Single mutations in a nanobody modelled against a Fervidicoccus DUF429 protein

The starting design was a 117-residue nanobody (VHH) that sat against a DUF429 domain-containing protein from Fervidicoccus, mainly through CDR2 and CDR3. All structures and outcomes here were computed, and none was tested in the laboratory.

Target sequence: MNSDLGKNRNLNLVTEKIMVFGIDLSLNRPSSICLHSWNEKKLQLVKVDGEEAILSVILSKSEDYDYLLVAIDAPLSLNEESGFRDLDRLALSLGCKVLPISMEPMKKLAETGSRLSMRIKNLLKNAIVFETHPWSAAKLLGFSNTEEMVEKILGIHLRGDDADAAACCLVGSMLLLGKAAELVSEDGEDIFVIPEVVQ

Starting nanobody sequence: DVQLVESGGGVVQPGGSLRLSCVASGYTFSLFSFGWYRQAPGKEREKVAHIGIFGYTNYADSAKGRFTISRDESKNTVYLQMNSLRPEDTAAYYCRAYDQTRGNAYWGQGTLVTVSS

A model of the two together, with the target as the first chain:
């Protein structure tokens, strides 16, 4: 029974200007970024190549918004002894299909993700950065994949990496609505966000 | 810069209740996540409860169902309501704030909870 998750929401959504970023981080091809202006109900997608370009997109919105929520489909920390982080084990226990960061492709992705997260936090004092897993989010909500989830919930026909980025934006939006679980590492510093499972 | 002041500790009988408070001063309260930790004599400090910047709560198994963490933005205060207290809950309880945008952590001085008959 999943009875106590997500009860105490304090963010005032009506008065804050919030930009939600959903990032499908890629090392081998351009990364997809979904930009969702929460207050204007406006969503757009861009593709950019490399960490510098990702930062430029995020920075371009920093002065126009009170908060930036940055949802990234990648591990954002490297501190593991057994290949799974403590955060990974929590996510697995809730049905997420995360991979161990000791795997070579995941290790490189985690290195890039953690560096990106650190750089965002260093450059911006109004950015809240968190990890998510859009494929698992779709499954937990009962969809076959991110394309179906985005189509059914947002009414938008997207494919591949763009659908994954939009799904990350959707998870960030669910967090703002009090409909997402905010999993936290043992040291209380790293955040993994997934949709809250309704009983 | 950021100061956390806990209060509400004391001596209580088994089965009793206590409400701990953590008043935060300094930076913007809304950008902090908060946790309650405890340390019994001779033991390692352990997380008891956590509340995120969006109000999502997490509890250690030992606290689940008995303790409730909450935050009041208007008072810059985090609470830990402890019900059905047991002797093994006896510990120093610490409030921890983590600035999610800057990556800095802050600790309060602690408040003592003693559960004994």
């Amino acid at each position: 029974m999943n009875s106590d998750l997500g009860k105490n929401r304090n963010l005032n959504l009506v008065t804050e200007k919030i930009m939600v970023f959903g990032i499908d981080l890629s090392l081998n091809r351009p990364s997809s970024i979904c930009l969702h202006s929460w207050n204007e109900k406006k969503l757009q997608l861009v593709k950019v190549d490399g960490e510098e370009a990702i930062l430029s997109v995020i920075l371009s919105k920093s002065e126009d918004y009170d908060y930036l929520l940055v949802a990234i489909d990648a591990p954002l920390s490297l501190n593991e002894e057994s290949g799974f982080r403590d955060l990974d084990r929590l996510a697995l226990s809730l049905g997420c299909k995360v991979l161990p960061i000791s795997m070579e492709p995941m290790k490189k992705l985690a290195e890039t993700g953690s560096r990106l997260s650190m750089r965002i936090k260093n450059l911006l004092k109004n950015a809240i950065v968190f990890e998510t897993h859009p494929w698992s989010a779709a499954k937990l909500l009962g969809f076959s994949n991110t394309e179906e989830m985005v189509e059914k919930i947002l009414g938008i026909h997207l494919r591949g990496d763009d659908a994954d980025a939009a799904a990350c934006c959707l998870v960030g939006s669910m967090l703002l609505l009090g409909k997402a679980a905010e999993l936290v590492s043992e040291d209380g510093e790293d955040i993994f966000v997934i949709p809250e499972v309704v009983q | 810069d950021v100061q956390l002041v806990e209060s509400g500790g004391g001596v209580v009988q088994p089965g009793g209740s206590l409400r701990l408070s953590c008043v935060a001063s300094g930076y913007t309260f809304s950008l902090f996540s908060f946790g309650w930790y405890r340390q019994a004599p001779g033991k390692e400090r352990e997380k008891v409860a956590h509340i995120g910047i969006f109000g999502y709560t997490n509890y250690a198994d030992s606290a689940k169902g008995r303790f409730t963490i909450s935050r009041d933005e208007s008072k810059n205060t985090v609470y830990l309501q402890m019900n059905s207290l047991r002797p093994e809950d006896t510990a120093a309880y610490y409030c921890r704030a983590y600035d999610q945008t800057r990556g800095n952590a802050y600790w309060g001085q602690g408040t003592l909870v003693t559960v004994s008959s």

Residues are numbered sequentially along each chain, not by an antibody scheme. CDR2 lay along the target strand containing Ala181, Glu182 and Val184 and reached the helical residues Leu175 and Leu176. CDR3 met two target loops, one at Lys125 and Asn126 and the other at Asp187 and Glu189, while CDR1 touched the target's Tyr67. Each trial made one mutation in the current lead, initially the starting design, and was judged against that lead. Below, mutated positions belong to the nanobody and their contact partners to the target.

Trial 1 put leucine in place of Tyr56, a CDR2 residue that packed on Ala181 and Glu182. The variant was a poorer predicted binder and was dropped. It had no reliable pose, so one can only infer that a branched side chain covered this strand less well than a flat ring.

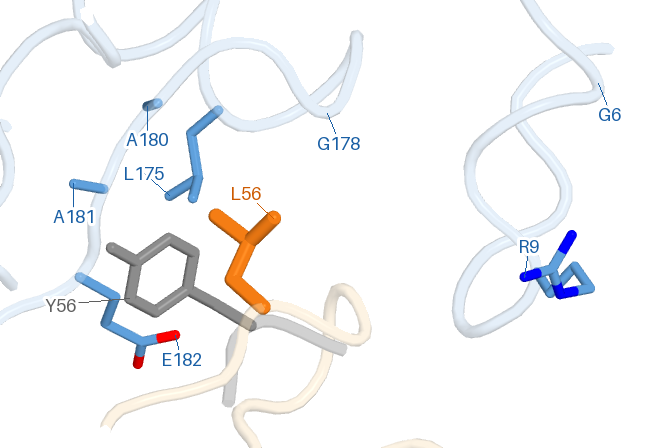
Leucine in place of Tyr56 near Ala181 and Glu182, with the old side chain gray, the new one orange and target residues blue, as in every close-up. These views use one predicted model apiece and draw its polar contacts as dashes; only those that persist from model to model count as bonds in the text.

Trial 2 tested tyrosine in place of Thr101 in CDR3. The threonine hydrogen-bonded to the backbone of Lys125 and rested against Lys125 and Asn126. The calculation disfavored the mutation and could not place the nanobody with confidence. A bulky ring may not have fitted where a small side chain approached the loop so closely.

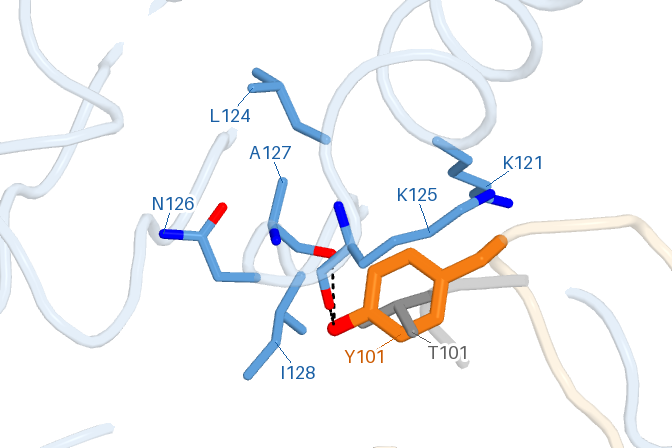
Tyrosine in place of Thr101, with Lys125, Asn126 and Ile128.

Trial 3 introduced serine in place of Gly52, a CDR2 residue that only grazed Glu182. The result was a predicted loss, with no dependable pose. So faint a contact does not explain this, although the loop may have needed glycine's small size or backbone freedom.

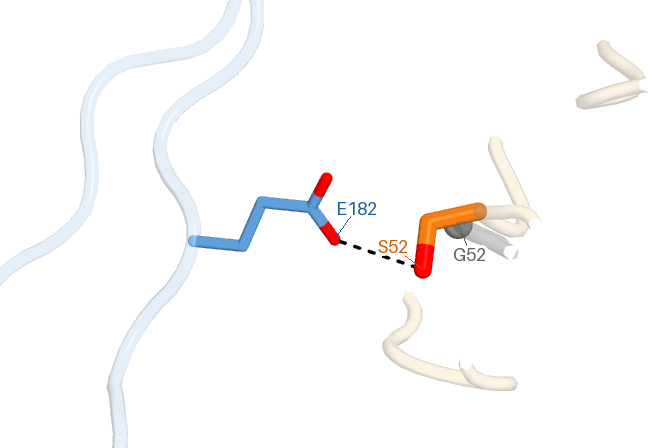
Serine in place of Gly52, beside Glu182.

Trial 4 placed isoleucine at Arg96 in CDR3, where the arginine formed a salt bridge with Glu189 and a hydrogen bond to the backbone of Asp187. This variant underperformed in silico, and its placement was uncertain. A hydrocarbon side chain can make neither interaction, which probably left this acidic loop without an important partner.

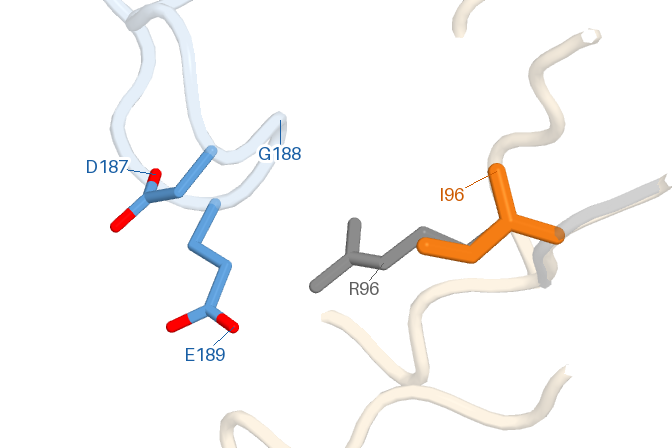
Isoleucine in place of Arg96, overlaid on the earlier design's pose, with Asp187 and Glu189.

Trial 5 put arginine in place of Gln100, a CDR3 residue that packed against Ile191. The mutation was predicted to boost binding, and the variant became the current lead. Arg100 kept the Ile191 contact, packed on Glu189 and hydrogen-bonded to the backbones of Gly188 and Glu189. Its length and positive charge likely suited the acidic loop. The nanobody's framework residues Tyr37 and Lys47 also gained hydrogen bonds to the backbones of Glu186 and Val184, respectively, while its Phe54 lost contact with Ile128 and its Glu73 with Asn10.

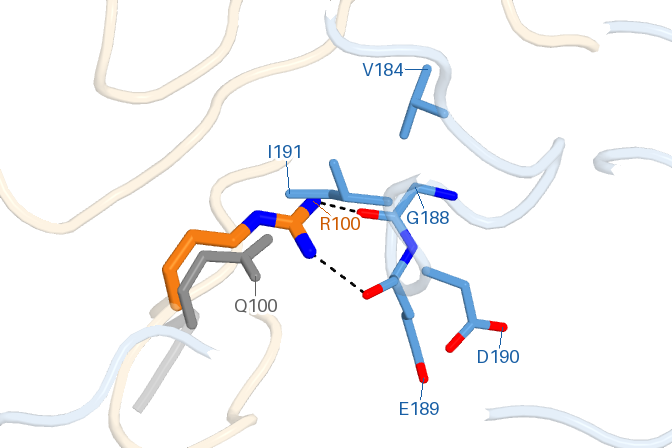
Arginine in place of Gln100, with Gly188, Glu189 and Ile191.

Trial 6 tested glutamine in place of Phe54 in CDR2, whose ring lay against Leu11, Leu69, Leu175 and Leu176. A large predicted gain followed, and this variant took over as the current lead, now carrying Gln54 and Arg100. The pose shifted. Gln54 packed on Leu175, hydrogen-bonded to the backbone of Leu176 and used its own backbone to bond with Glu182. The nanobody's Ile53 moved from Ile128 to Leu175, and its Leu31 picked up Ile128, though its Asn58 lost a hydrogen bond to Glu182. Carbonyls at the end of a helix often lack partners, so an amide may have served better than a ring despite the surrounding leucines. The wider rearrangement may also have contributed.

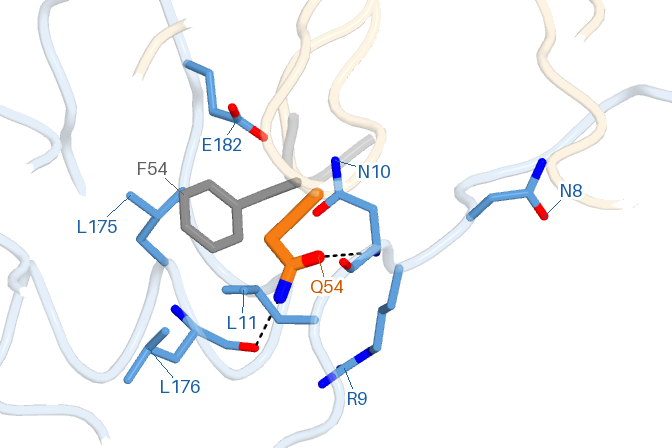
Glutamine in place of Phe54, with Leu11, Leu175, Leu176 and Glu182.

Trial 7 introduced serine in place of Ile53, which packed on Leu175 and made a backbone hydrogen bond to Glu182. The variant was a much poorer predicted binder. No trustworthy pose emerged, but a small polar side chain would presumably have given up the hydrophobic contact with Leu175.

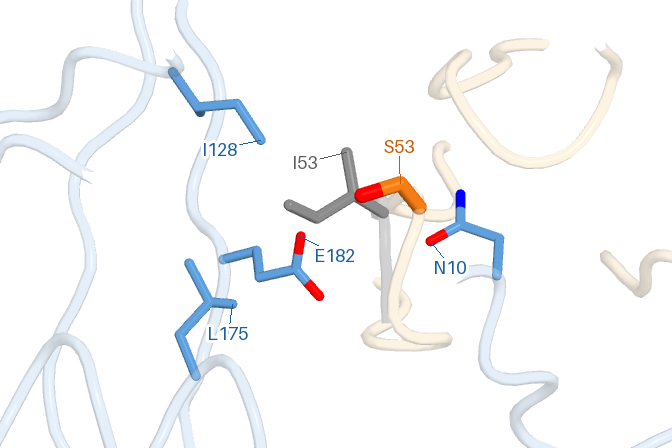
Serine in place of Ile53, superposed on the earlier design's pose, with Leu175 and Glu182.

Trial 8 put valine in place of Arg100, which by then packed on Ile128 and Ile191 and bonded to the backbones of Gly188 and Glu189. The calculation strongly disfavored it and left the binding mode unresolved. Valine is short, uncharged and unable to donate side-chain hydrogen bonds, so it probably could not hold the loop.

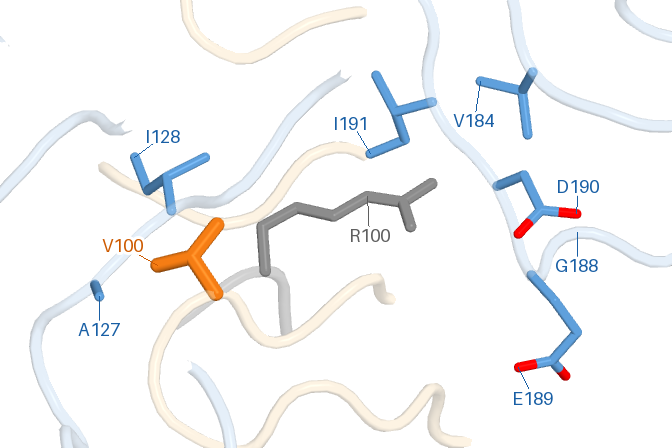
Valine in place of Arg100, with Ile128, Gly188, Glu189 and Ile191.

Trial 9 tested aspartate in place of Gln54, the residue touching Leu175 and bonded to Leu176 and Glu182. The mutation was predicted to diminish binding sharply, and no pose was well supported. Polarity alone was apparently not enough. Aspartate is shorter, cannot donate to a backbone carbonyl and would bring a negative charge near Glu182.

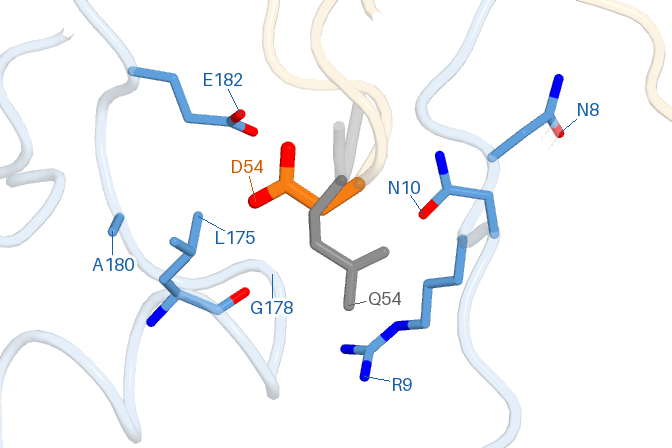
Aspartate in place of Gln54, laid over the earlier design's pose, with Leu175 and Glu182.

Trial 10 returned to Ile53, with its contacts to Leu175 and Glu182, and substituted tyrosine. This brought a large predicted loss and no credible placement. Taken with serine, the result suggested a need for a medium-sized aliphatic side chain, the ring perhaps being too large.

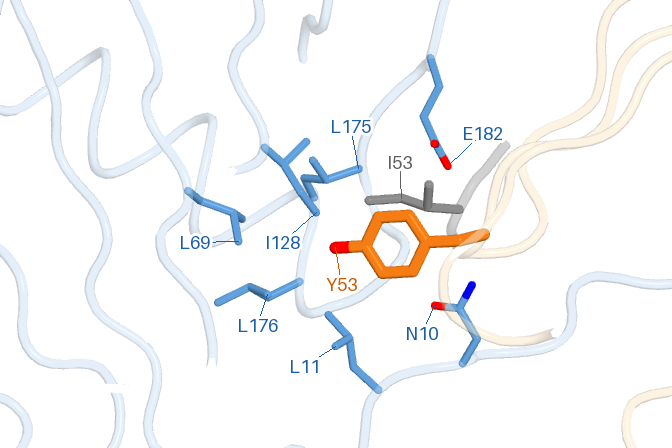
Tyrosine in place of Ile53, overlaid on the earlier design's pose, with Ile128, Leu175 and Leu176.

Trial 11 put phenylalanine in place of Tyr98, a CDR3 residue then resting on Gly188. Predicted binding was essentially unchanged, and the current lead was retained. Phe98 made the same contact, and the nanobody's Thr101 regained a hydrogen bond to the backbone of Lys125. The tyrosine hydroxyl appeared to contribute little.

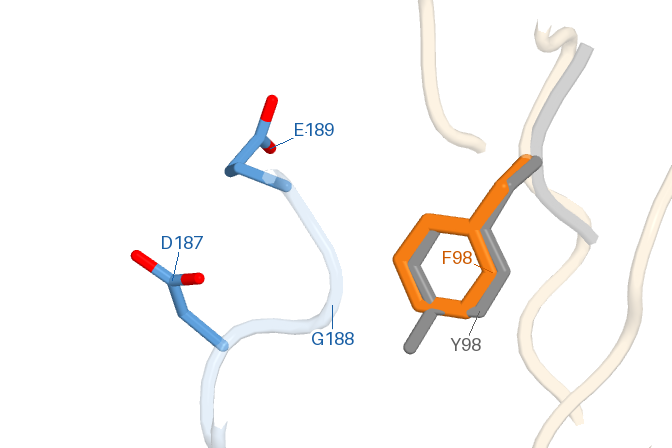
Phenylalanine in place of Tyr98, with Asp187, Gly188 and Glu189.

Trial 12 introduced tryptophan in place of the same Tyr98, again starting from its contact with Gly188. The variant outperformed the current lead in silico and replaced it, adding Trp98 to Gln54 and Arg100. The new ring still packed on Gly188 and also hydrogen-bonded to its backbone and to Glu189, while the nanobody's Lys47 stopped packing on Val184. The indole NH likely offered a well-placed donor that neither of the smaller rings provided.

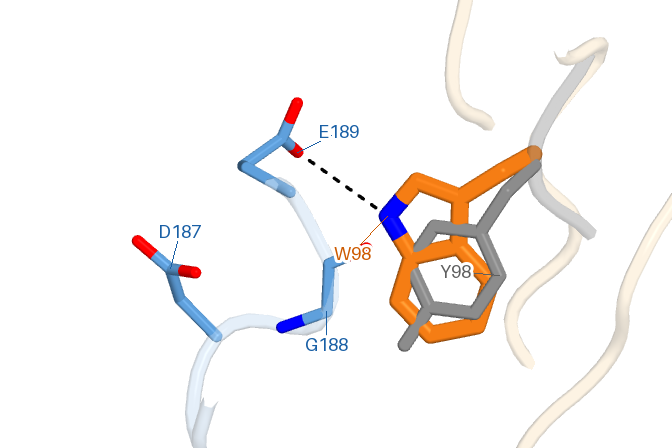
Tryptophan in place of Tyr98, with Asp187, Gly188 and Glu189.

Trial 13 tested proline in place of Tyr56, which now packed on Glu196 as well as Ala181 and Glu182. The calculation disfavored it by a wide margin. The pose moved, and Pro56 touched Gly178 and Ala180 instead. The nanobody's Ser33 and His50 gained hydrogen bonds to Glu182, but its Tyr37 and Lys47 lost theirs to Glu186, and its Gln54 lost one to Leu175. Removing the ring and constraining the backbone probably unsettled the fit along the strand.

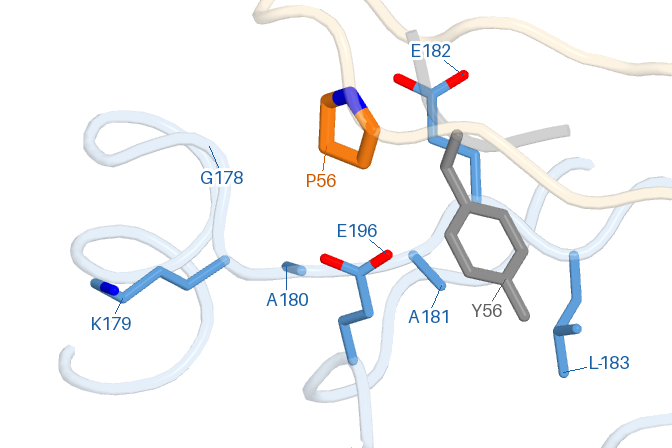
Proline in place of Tyr56, with Gly178, Ala180, Ala181 and Glu182.

Trial 14 put arginine in place of Leu31, the CDR1 residue packed against Leu11, Tyr67 and Ile128. The variant underperformed badly in silico and could not be positioned reliably. A long, charged side chain was presumably ill suited to this hydrophobic patch.

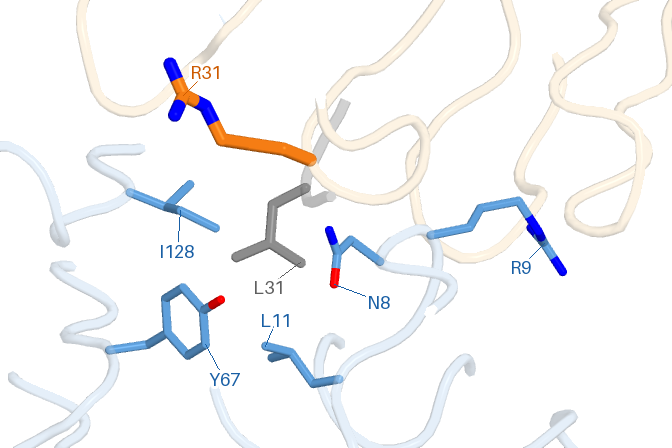
Arginine in place of Leu31, superposed on the earlier design's pose, with Leu11, Tyr67 and Ile128.

Trial 15 placed isoleucine at Leu31, within the same patch. The calculation showed no clear preference, so leucine stayed. Ile31 kept Tyr67 and Ile128 but not Leu11. Among other small adjustments, the nanobody's Phe29 gained a backbone hydrogen bond to Tyr67, and its Arg71 lost a like-charge contact with Arg9. The patch seemed to accept either aliphatic shape.

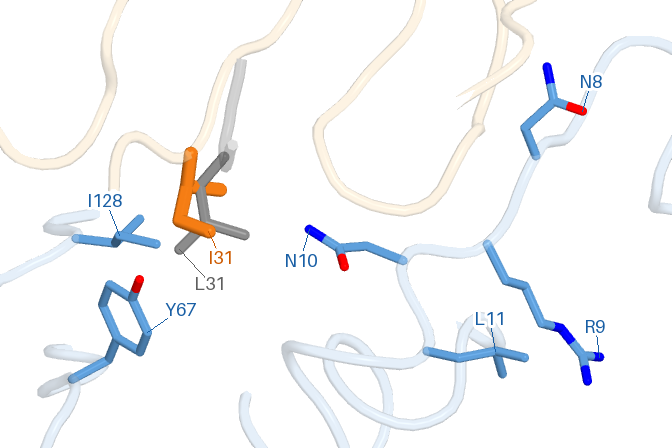
Isoleucine in place of Leu31, with Leu11, Tyr67 and Ile128.

Trial 16 introduced aspartate in place of Thr101, which in the current lead packed on Tyr67, Asn126 and Ile128. The predicted loss was large, and the pose was indeterminate. A carboxylate would likely be costly to bury beside Tyr67 and Ile128. Together with the tyrosine variant, this pointed to a small, uncharged residue.

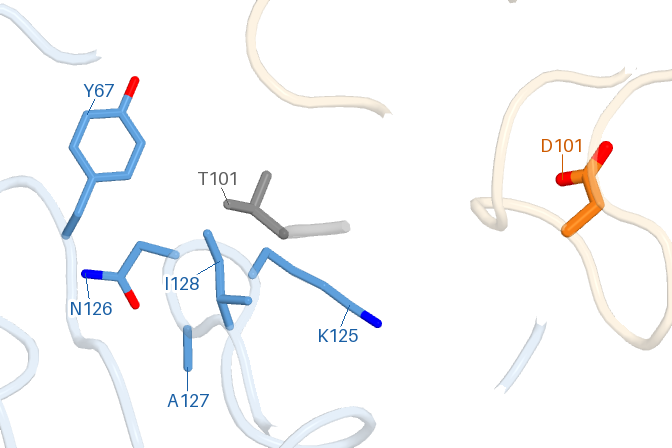
Aspartate in place of Thr101, laid over the earlier design's pose, with Tyr67, Asn126 and Ile128.

Trial 17 repeated leucine in place of Tyr56, now in a lead where the ring touched Ala181, Glu182 and Glu196. It was predicted to diminish binding greatly. Leu56 kept Glu196 but otherwise lay on Gly178, Lys179 and Ala180. As with proline, the nanobody's Ser33 and His50 bonded to Glu182, and here its Gln54 lost contact with both Leu175 and Gly178. The tyrosine ring thus appeared to keep CDR2 aligned on the strand.

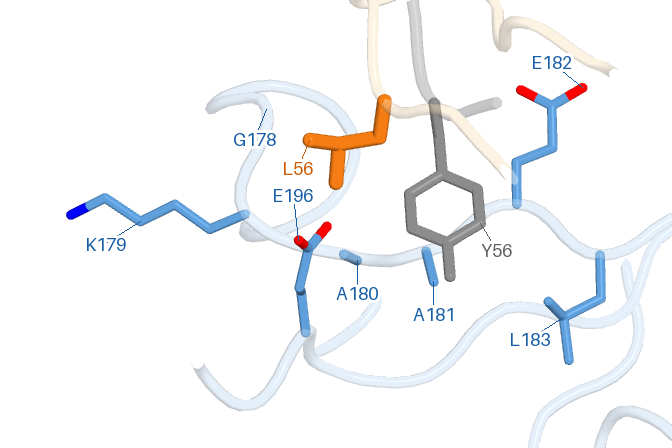
Leucine in place of Tyr56, with Gly178, Lys179, Ala180 and Glu196.

Trial 18 put the original glutamine in place of Arg100, which packed on Ile128 and Ile191 and bonded to the backbone of Gly188. The variant was a far poorer predicted binder, without a convincing pose. Gln54 and Trp98 evidently did not make up for arginine, whose reach and charge both glutamine and valine lack.

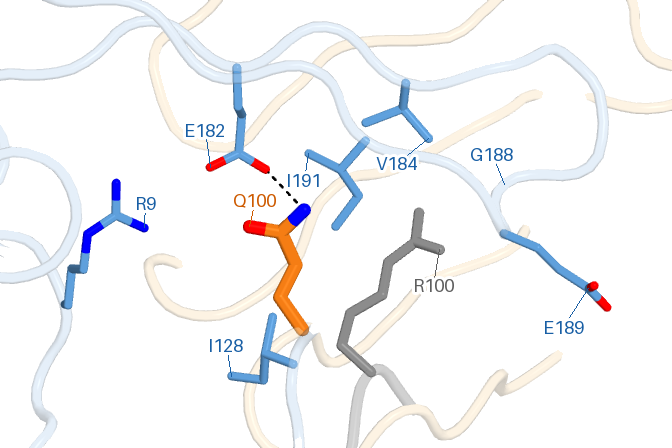
Glutamine in place of Arg100, with Ile128, Gly188, Glu189 and Ile191.

The best design overall came from trial 12, with glutamine in place of Phe54, tryptophan in place of Tyr98 and arginine in place of Gln100. It was a far better predicted binder than the starting design, and its interface was modelled with confidence.

Final nanobody sequence: DVQLVESGGGVVQPGGSLRLSCVASGYTFSLFSFGWYRQAPGKEREKVAHIGIQGYTNYADSAKGRFTISRDESKNTVYLQMNSLRPEDTAAYYCRAWDRTRGNAYWGQGTLVTVSS

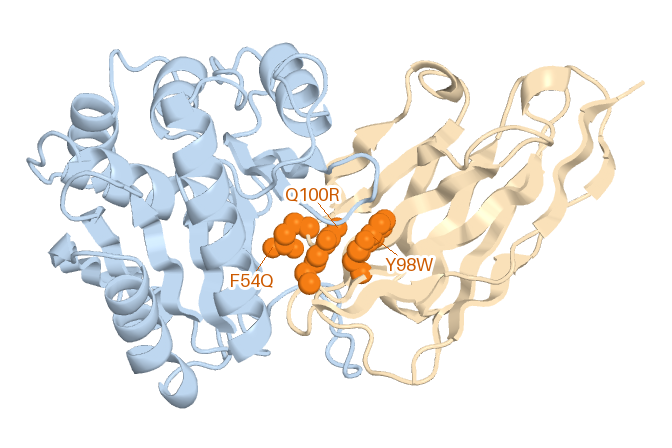
The whole final complex, with the target pale blue, the nanobody pale orange and the side chains that differ from the start as orange spheres.

Overall, the predictions favored a binder that offered hydrogen-bond donors to the target's backbone. At the acidic loop from Glu186 to Glu189, they favored arginine at nanobody positions 96 and 100 and tryptophan at 98, with framework Tyr37 and Lys47 adding bonds that were not tested by mutation. Near the target's Leu175 and Leu176 and the adjoining strand, they favored a neutral amide at position 54, flanked by Gly52, Ile53 and the ring of Tyr56. The patch around the target's Tyr67 and Ile128 was best met by leucine or isoleucine at 31 and the small, neutral threonine at 101. The calculation disfavored charge at 31, aspartate at 54 or 101, tyrosine at 53 or 101, serine at 52 or 53, leucine or proline at 56, and shorter, uncharged replacements for either arginine.